The target was an N-acetyltransferase from Idiomarina, and the sequence used may cover only one domain of it.

Target sequence: MSSDTPSRDRVYQVSSNRESASHKLRYVEGSAPDTDECRLCVGSLPQANKSDPLVTVQIAASEDIARLAFFEKQLYDKDAYSSLFFYQALRQWPSGFLTIKSDGKVAGYSLVVPLDGRRATLMSLLVGKSFQGQGLGRVLLEQAINAGQAEEWQELELSVSPDNAPAIKLYKRAGFQSVNTVKDYLGPGEDRLIMRRTL

The site was a mostly helical surface that mixed small and aromatic side chains with charged ones. The starting design was a 77-residue minibinder that met it with two helices and the loop between them.

Starting binder: NREEILAELRQVLKEIRAFLEALREVIKEYEKQKENGGEDDDDDGYVITKESIEEEIKTQLAYFKEALEEILEDAKQ

In silico complex, binder last:
């Protein structure tokens, strides 16, 4: 009795163990930003520069999803979000689902989802391996914060490995503060530091 | 109603084209990974496998099939 006929009235659900509003942000540390202070490049189209890639951030479109799913498979394999998860996320949380593009190519994404009526969580932030080392993770984080402010969330939360000093430093620079450590949050031995930022 | 159905179909076609482009890039990455000596590239989680490509193809095909079936159902009313 397999369900081979999907229902037209199917309620969208996030089907991953990542629904709890926390994603392992183990990735940002590999793309630690340089000392760049560009506050104007997010969400805008600067003048074309042949030596510097054009970086843009926008709400995800459904045609971005295939590439994101492959980035996920590349980095997380068995724990990767599938394209189905992303199609569902785009329908449920479009204002929190951002892609970053470098010279028009999808380079990564962030996903901010509601926790309750006042708070949201940064559920996932990913930059593809070939795009790392260019400060794109910082740009995504800044834009995720801006999106949360525009949605009038009061607070943004994330979880991160306590052993990930570079990521923790990045989040503190962005105004996040450590709150507590949760033992075995993602399973045995998977402790997470919870960090929060007022929006 | 006909214009809405055509717009939905165009969107699915656009998604199919984007998938094929992403797949082409992923296959290039897979082949490059093999040529550059795989295990010497610190493949600690940046390894694309044939199985992961096949899994995503199945997922995308199921999505496209479902989307097209919904368009067909809309067109029947």
């Amino acid at each position: 009795m397999s369900s081979d006929t999907p229902s037209r009235d199917r309620v969208y659900q996030v089907s991953s163990n990542r629904e709890s509003a926390s994603h392992k942000l183990r990735y940002v540390e590999g793309s630690a930003p340089d000392t760049d202070e560009c506050r104007l490049c997010v969400g805008s189209l600067p003048q074309a520069n042949k030596s510097d890639p054009l970086v843009t951030v926008q709400i995800a479109a459904s045609e971005d999803i295939a590439r994101l799913a492959f980035f996920e498979k590349q980095l997380y394999d068995k724990d990767a979000y599938s394209s189905l998860f992303f199609y569902q996320a785009l329908r449920q949380w479009p204002s929190g689902f951002l892609t970053i593009k470098s010279d028009g190519k999808v380079a990564g994404y962030s996903l901010v989802v509601p926790l309750d009526g006042r708070r949201a969580t940064l559920m996932s932030l990913l930059v593809g391996k070939s795009f790392q080392g260019q400060g794109l993770g910082r740009v995504l984080l800044e834009q995720a914060i801006n999106a949360g402010q525009a949605e009038e969330w009061q607070e943004l939360e994330l979880s991160v490995s306590p052993d990930n000093a570079p990521a923790i430093k990045l989040y503190k620079r962005a105004g996040f503060q450590s709150v507590n450590t949760v033992k075995d949050y993602l399973g045995p031995g998977e402790d997470r530091l919870i960090m929060r930022r007022t929006l | 109603n006909r214009e809405e159905i055509l717009a939905e179909l165009r969107q699915v076609l656009k998604e199919i084209r984007a998938f094929l482009e992403a797949l082409r890039e992923v296959i290039k990455e897979y082949e490059k990974q093999k040529e550059n000596g795989g295990e010497d590239d610190d493949d600690d989680g940046y390894v694309i496998t044939k199985e992961s490509i096949e899994e995503e193809i199945k997922t995308q095909l199921a999505y496209f099939k479902e989307a097209l079936e919904e368009i067909l159902e809309d067109a029947k009313q």

The binder's first helix ran along target Ser62, Glu63, Ala66, Arg67 and Phe70. Its loop reached target Gln74, Leu75 and Lys129, and its second helix lay against target Ala69, Phe70, Lys73, Ser83 and Tyr87.

All structures and effects on binding described here were computed, and none was measured in a laboratory. Each candidate was made from the baseline, meaning the best design up to that point, and was compared with it.

## Candidate 1: positions 19 and 64

This candidate changed binder Phe19 to His and Phe64 to Ile. Together they were predicted to hurt binding badly. In the baseline, Phe19 on the first helix rested against target Ala66 and Phe70, while Phe64 on the second only grazed target Tyr87.

The variant could not be placed reliably on the target, so its contacts were unknown. A more polar histidine may have suited that nonpolar patch poorly, but neither change was tested alone. The starting design remained the baseline.

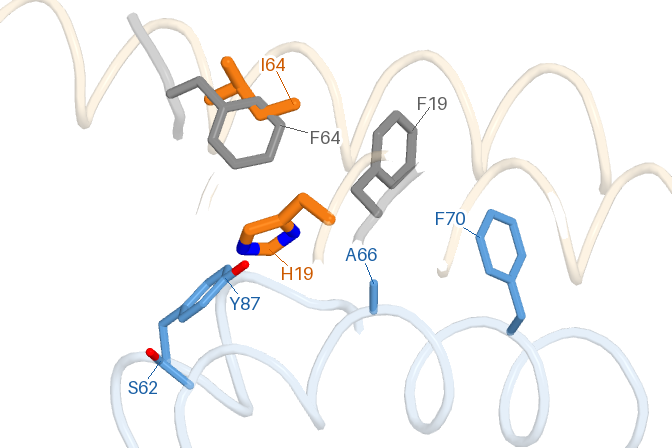
Phe19 to His and Phe64 to Ile are overlaid on the baseline pose, with old side chains in gray, new ones in orange, and target Ser62, Ala66, Phe70 and Tyr87 in blue. Here and below, any dashes link polar atoms that lie close in one sampled model; the text goes by what most predictions agree on, which may be fewer bonds.

## Candidate 2: positions 26, 45 and 74

As a result of changing binder Val26 to Met, Gly45 to Trp and Asp74 to Tyr, predicted affinity fell sharply. Val26 on the first helix had leaned on target Phe70, and Gly45 in the loop had brushed target Gln74 and Leu75. Asp74 on the second helix had made no lasting contact.

No dependable pose emerged, and the changes were dropped. Replacing a flexible glycine with bulky tryptophan could have disturbed the loop, though the other changes may have mattered as much.

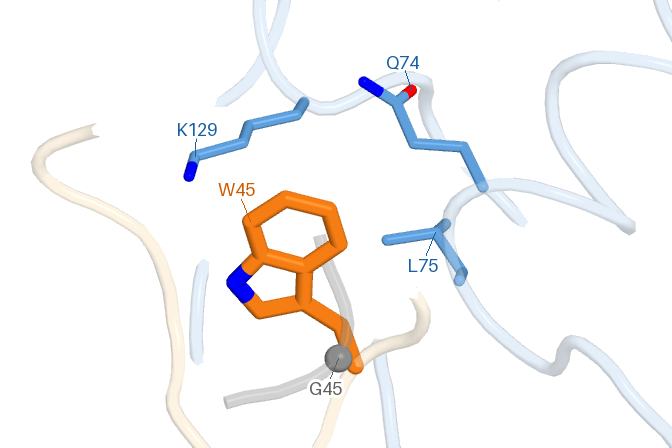
Gly45 to Trp is overlaid on the baseline pose near target Gln74, Leu75 and Lys129.

## Candidate 3: positions 18, 56 and 60

According to the prediction, the binder with Ala18 to Asp, Glu56 to Asp and Gln60 to Thr bound worse than the baseline. Ala18 had sat against target Glu63. On the second helix, Glu56 had lain across target Ala69 and Phe70 and hydrogen-bonded to the backbone and side chain of Ser83. Binder Gln60 had hydrogen-bonded to target Ser83 and Tyr87.

The variant's placement was uncertain, and it was not kept. Asp18 may have been repelled by target Glu63, and the shorter side chains at 56 and 60 may have fallen short of their partners.

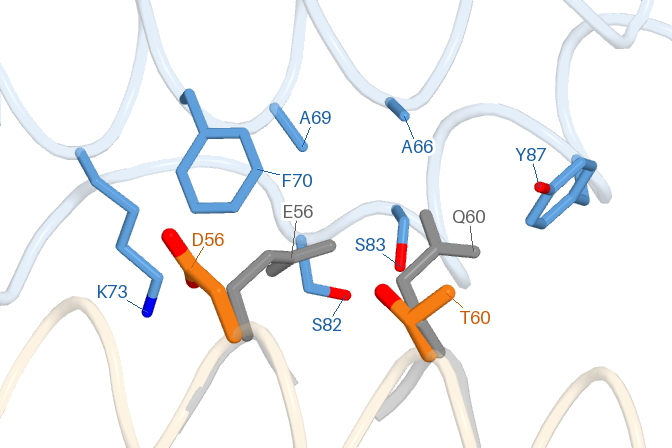
Glu56 to Asp and Gln60 to Thr are overlaid on the baseline pose beside target Ala69, Phe70, Ser83 and Tyr87.

## Candidate 4: position 53

The change here was binder Ile53 to Met, on the second helix. It was predicted to help binding greatly. Both side chains only skimmed target Phe70, so the direct contacts did not explain the gain.

Elsewhere, binder Ser52 gained a hydrogen bond to target Asp77, and binder Tyr46 and Glu55 settled against target Gln132 and Lys73, respectively. Binder Gln60 lost its hydrogen bonds to target Ser83 and Tyr87. Unbranched, flexible methionine may have let the helix seat more comfortably. Met53 was carried into the new baseline.

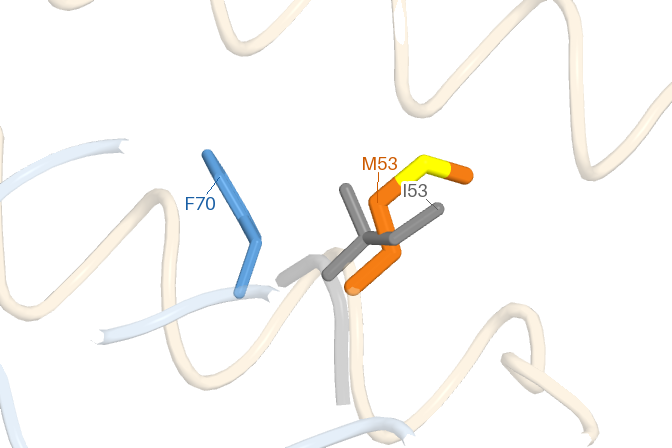
Ile53 to Met is shown beside target Phe70.

## Candidate 5: positions 66 and 67

With the changes of binder Glu66 to Ala and Ala67 to Arg, predicted affinity increased. Neither position, both on the second helix, touched the target consistently before or after.

Binder Glu29 gained a hydrogen bond to target Gln74, and binder Ile48 came against target Lys73 as binder Ser52 lost that packing. The salt bridge from binder Glu25 to target Arg67 disappeared, as did the packing of binder Tyr46 against target Gln132. These exchanges offered no clear cause. Both changes joined Met53 in the baseline.

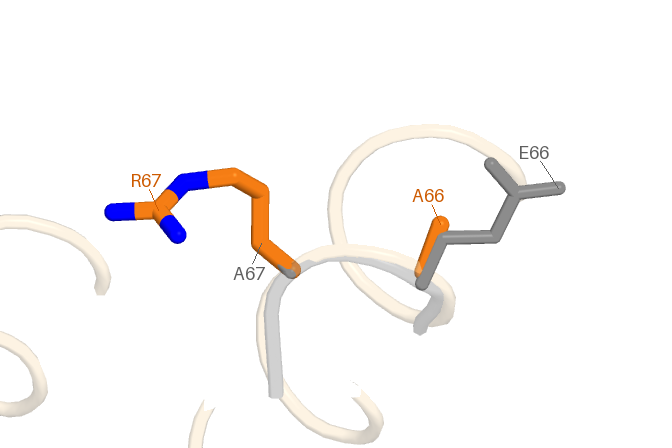
Glu66 to Ala and Ala67 to Arg are shown on the binder, with no target residue close enough to draw.

## Candidate 6: position 56

In the prediction, the binder with Glu56 to Phe bound far worse than the baseline. Glu56 had lain against target Ala69, Phe70 and Lys73 while hydrogen-bonding to Ser83, and the variant had no trustworthy pose.

Phenylalanine cannot make those hydrogen bonds. With the rest of this baseline unchanged, its ring apparently offered too little in return. Glu56 was retained.

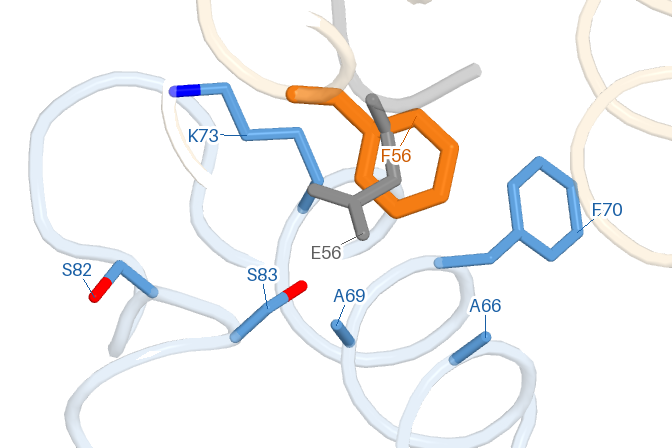
Glu56 to Phe is shown among target Ala66, Ala69, Phe70, Lys73 and Ser83.

## Candidate 7: positions 48 and 56

This candidate paired binder Ile48 to Val with Glu56 to Leu. The pair severely weakened predicted binding. Ile48 in the loop had rested on target Lys73, which binder Glu56 also touched.

Valine shortened the loop side chain, and leucine removed the group that bonded to target Ser83. Either could have contributed, but the modelled complex was too uncertain to show new contacts. The baseline stood.

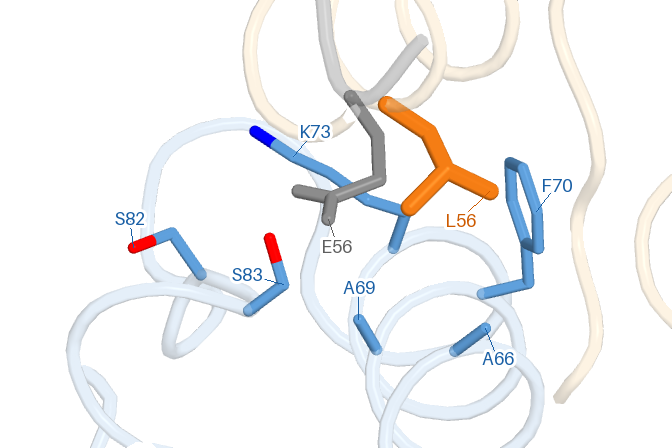
Glu56 to Leu is overlaid on the baseline pose near target Ala69, Phe70, Lys73 and Ser83.

## Candidate 8: positions 49 and 56

As a result of binder Thr49 to Ile and Glu56 to Asn, computed affinity dropped steeply. Thr49 in the loop had made only glancing contact with target Asp77, and the variant found no convincing position on the target.

Asparagine can form hydrogen bonds, but it is neutral and shorter than glutamate, so it may have failed to hold target Ser83. Its effect could not be separated from the loop change, and neither was kept.

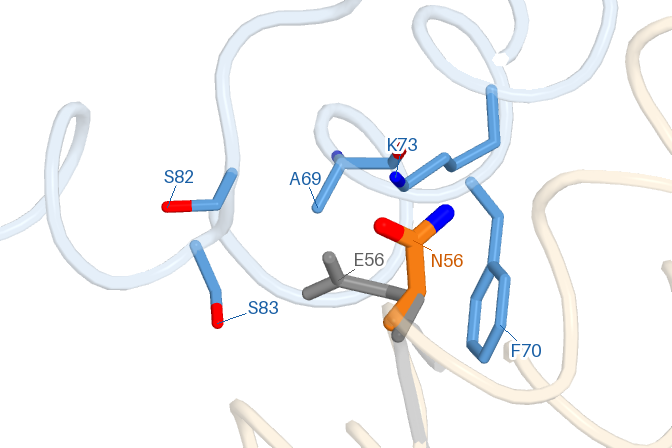
Glu56 to Asn is overlaid on the baseline pose beside target Ala69, Phe70, Lys73 and Ser83.

## Candidate 9: positions 48 and 56

According to the prediction, the binder with Ile48 to Leu and Glu56 to Pro bound much more weakly than the baseline. Both original residues had touched target Lys73, and no reliable pose showed what replaced those contacts.

Proline lacks the backbone hydrogen that a helix uses for bonding, so it may have distorted the second helix as well as giving up the link to target Ser83. Leucine's share was unknown. Both changes were discarded.

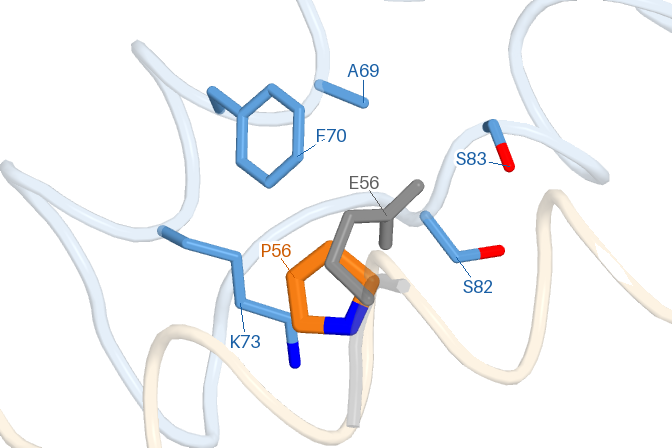
Glu56 to Pro is overlaid on the baseline pose with target Ala69, Phe70, Lys73 and Ser83.

## Candidate 10: position 22

The change here was binder Ala22 to Phe, on the first helix. It was predicted to hurt binding greatly. The alanine had nestled against target Ala66, Arg67 and Phe70.

The variant could not be positioned with confidence. A large ring probably did not fit there while the surrounding binder residues stayed as they were. The baseline kept Ala22.

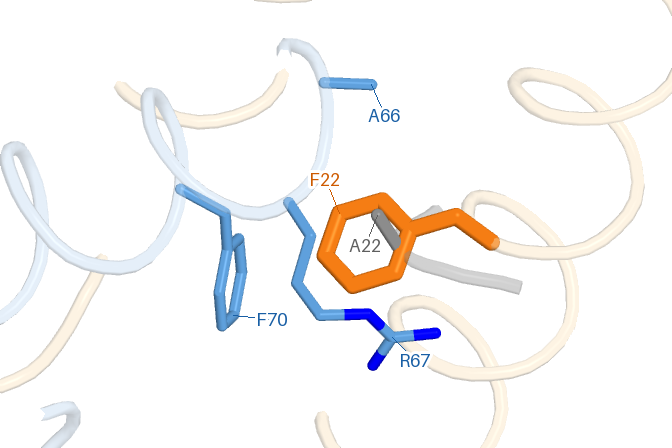
Ala22 to Phe is shown against target Ala66, Arg67 and Phe70.

## Candidate 11: positions 56 and 64

After the changes of binder Glu56 to Ser and Phe64 to His, predicted affinity decreased sharply. The binder shifted, and Ser56 touched target Leu84 instead of Ala69, Phe70, Lys73 and Ser83. Position 64 traded a faint contact with target Tyr87 for one with Gln88.

Binder Tyr46 left target Leu75, and target Lys73 lost both its packing with binder Ile48 and its salt bridge with binder Glu55. Serine may have been too small to hold the helix in place, although His64 could also have contributed. The baseline was unchanged.

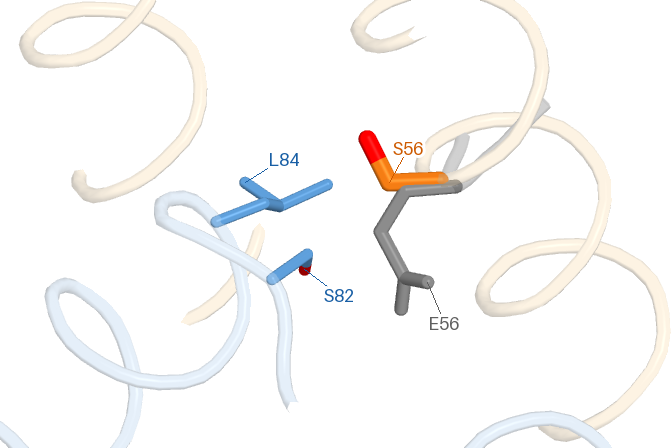
Glu56 to Ser is shown near target Ser82 and Leu84, with the old binder laid onto the new pose.

## Candidate 12: positions 56 and 60

The binder carrying Glu56 to Leu and Gln60 to Tyr was predicted to bind far worse than the baseline. Leu56 kept the packing against target Ala69, Phe70 and Lys73 but lost the hydrogen bonds to Ser83. Tyr60 preserved the glutamine's contacts with target Ala66 and Ser83 and also reached Tyr87.

Binder Glu25 regained its salt bridge to target Arg67, while binder Glu29 lost its bond to target Gln74 and binder Ile57 came off target Phe70. The added packing seemingly did not offset the losses, and neither change was adopted.

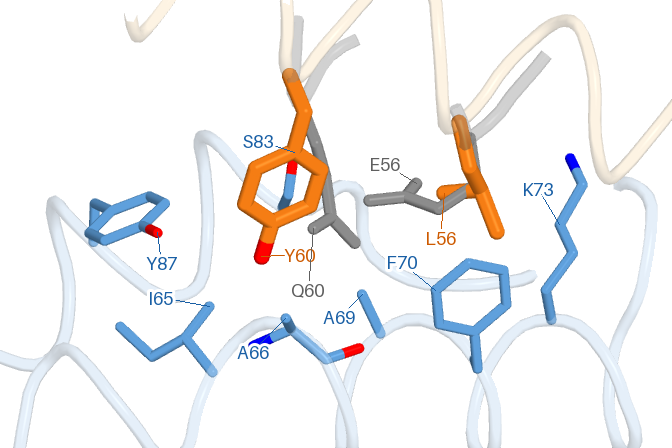
Glu56 to Leu and Gln60 to Tyr are shown with target Ala66, Ala69, Phe70, Lys73, Ser83 and Tyr87.

## Candidate 13: positions 22, 26 and 56

This candidate combined binder Ala22 to Phe, Val26 to Ile and Glu56 to Phe. The combination was predicted to help binding. The pose shifted, placing Phe22 against target Arg67 and Phe70, Ile26 against target Phe70, and Phe56 against target Ala66 and Phe70.

Position 56 no longer bonded to target Ser83, but binder Gln60 now did, and binder Tyr63 packed against that serine. Binder Glu25 took over the salt bridge to target Arg67 from binder Glu29, which also lost its bond to target Gln74. Binder Phe19 moved off target Phe70.

Each new phenylalanine had been very damaging alone in the predictions, so the changes appeared to depend on one another. Together they may have supported a different seating, with nonpolar side chains gathered around target Phe70 and another partner for Ser83. No single change could be credited, and all three entered the baseline.

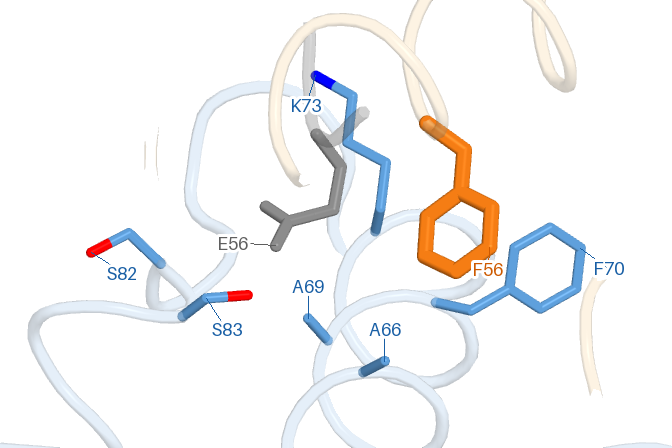
Glu56 to Phe is shown with target Ala66, Ala69, Phe70, Lys73 and Ser83.

## Candidate 14: position 32

With the change of binder Lys32 to Arg, predicted affinity held about level. Neither side chain at this first-helix position made sustained contact with the target, although binder Phe22 picked up a contact with target Ala66. The result was consistent with a swap that preserved charge outside the interface. The baseline kept Lys32.

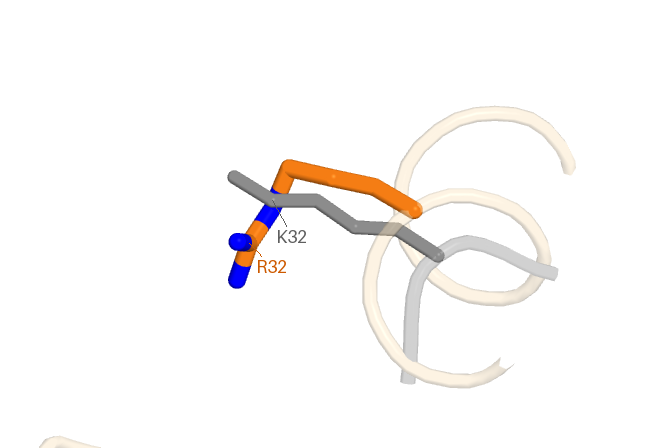
Lys32 to Arg is shown with no target residue near enough to draw.

## Candidate 15: positions 26, 28 and 43

According to the prediction, the binder with Ile26 to Val, Lys28 to Glu and Asp43 to Glu bound far worse than the baseline. Val26 still touched target Phe70. Positions 28, in the first helix, and 43, in the loop, had no persistent target contact in either form, and binder Lys14 gained a salt bridge to target Glu63.

The contacts did not explain the loss. Valine may have filled the space beside the new rings less well, or the charge reversal at 28 may have acted indirectly. None of the changes was kept.

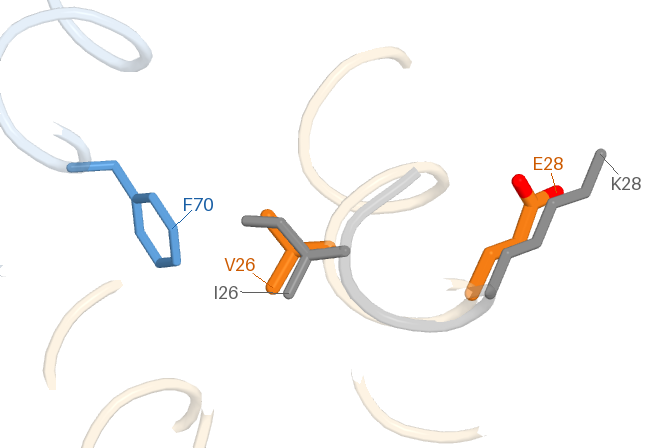
Ile26 to Val and Lys28 to Glu are shown with target Phe70.

## The resulting design and what the site favored

Candidate 13 was the best design overall and was predicted to bind far better than the start. It carried Ala22 to Phe, Val26 to Ile, Ile53 to Met, Glu56 to Phe, Glu66 to Ala and Ala67 to Arg.

Final binder: NREEILAELRQVLKEIRAFLEFLREIIKEYEKQKENGGEDDDDDGYVITKESMEEFIKTQLAYFKARLEEILEDAKQ

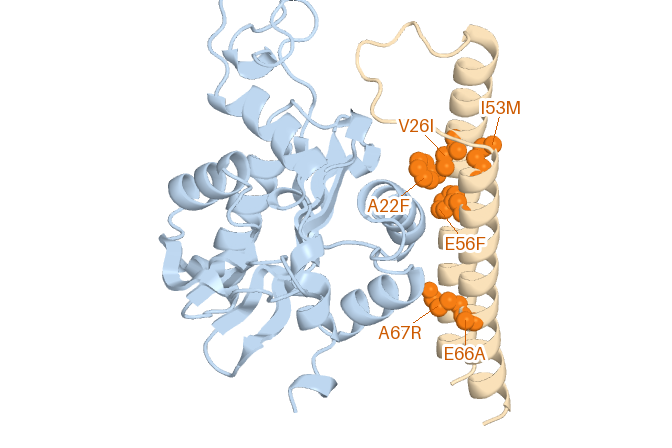
The whole final complex is shown with the target in pale blue, the binder in pale orange, and side chains that differ from the start as orange spheres.

The predictions favored a nonpolar cluster around target Ala66 and Phe70, supplied by binder Phe19, Phe22, Ile26 and Phe56. They also favored a hydrogen-bonding partner for target Ser83, which every baseline had through Glu56 or Gln60. Methionine at binder position 53 was the only change to improve predicted binding on its own, despite hardly touching the target.

Around that center, the favored design set polar Gln11 and Glu15 against target Ser62, small Ala18 against target Glu63, and loop residues Gly45 and Tyr46 against target Lys129. Aromatic binder Tyr63 covered target Ile65, Ser83, Leu84 and Tyr87, and binder Arg67 also lay on that target tyrosine. Acidic side chains met the basic rim, binder Glu25 pairing with target Arg67 and Lys105, and binder Glu70 with target Arg91. These outer contacts were not tested individually.

The predictions disfavored adding phenylalanine at binder position 22 or 56 alone, and every replacement of Glu56 made without the accompanying changes at 22 and 26. Combinations containing His19, Asp18 or Trp45 also fared poorly, though individual blame remained uncertain. On this evidence, the predictions favored keeping Phe22, Ile26 and Phe56 together as a unit, with Met53 in place and a polar side chain at 60 long enough to reach target Ser83.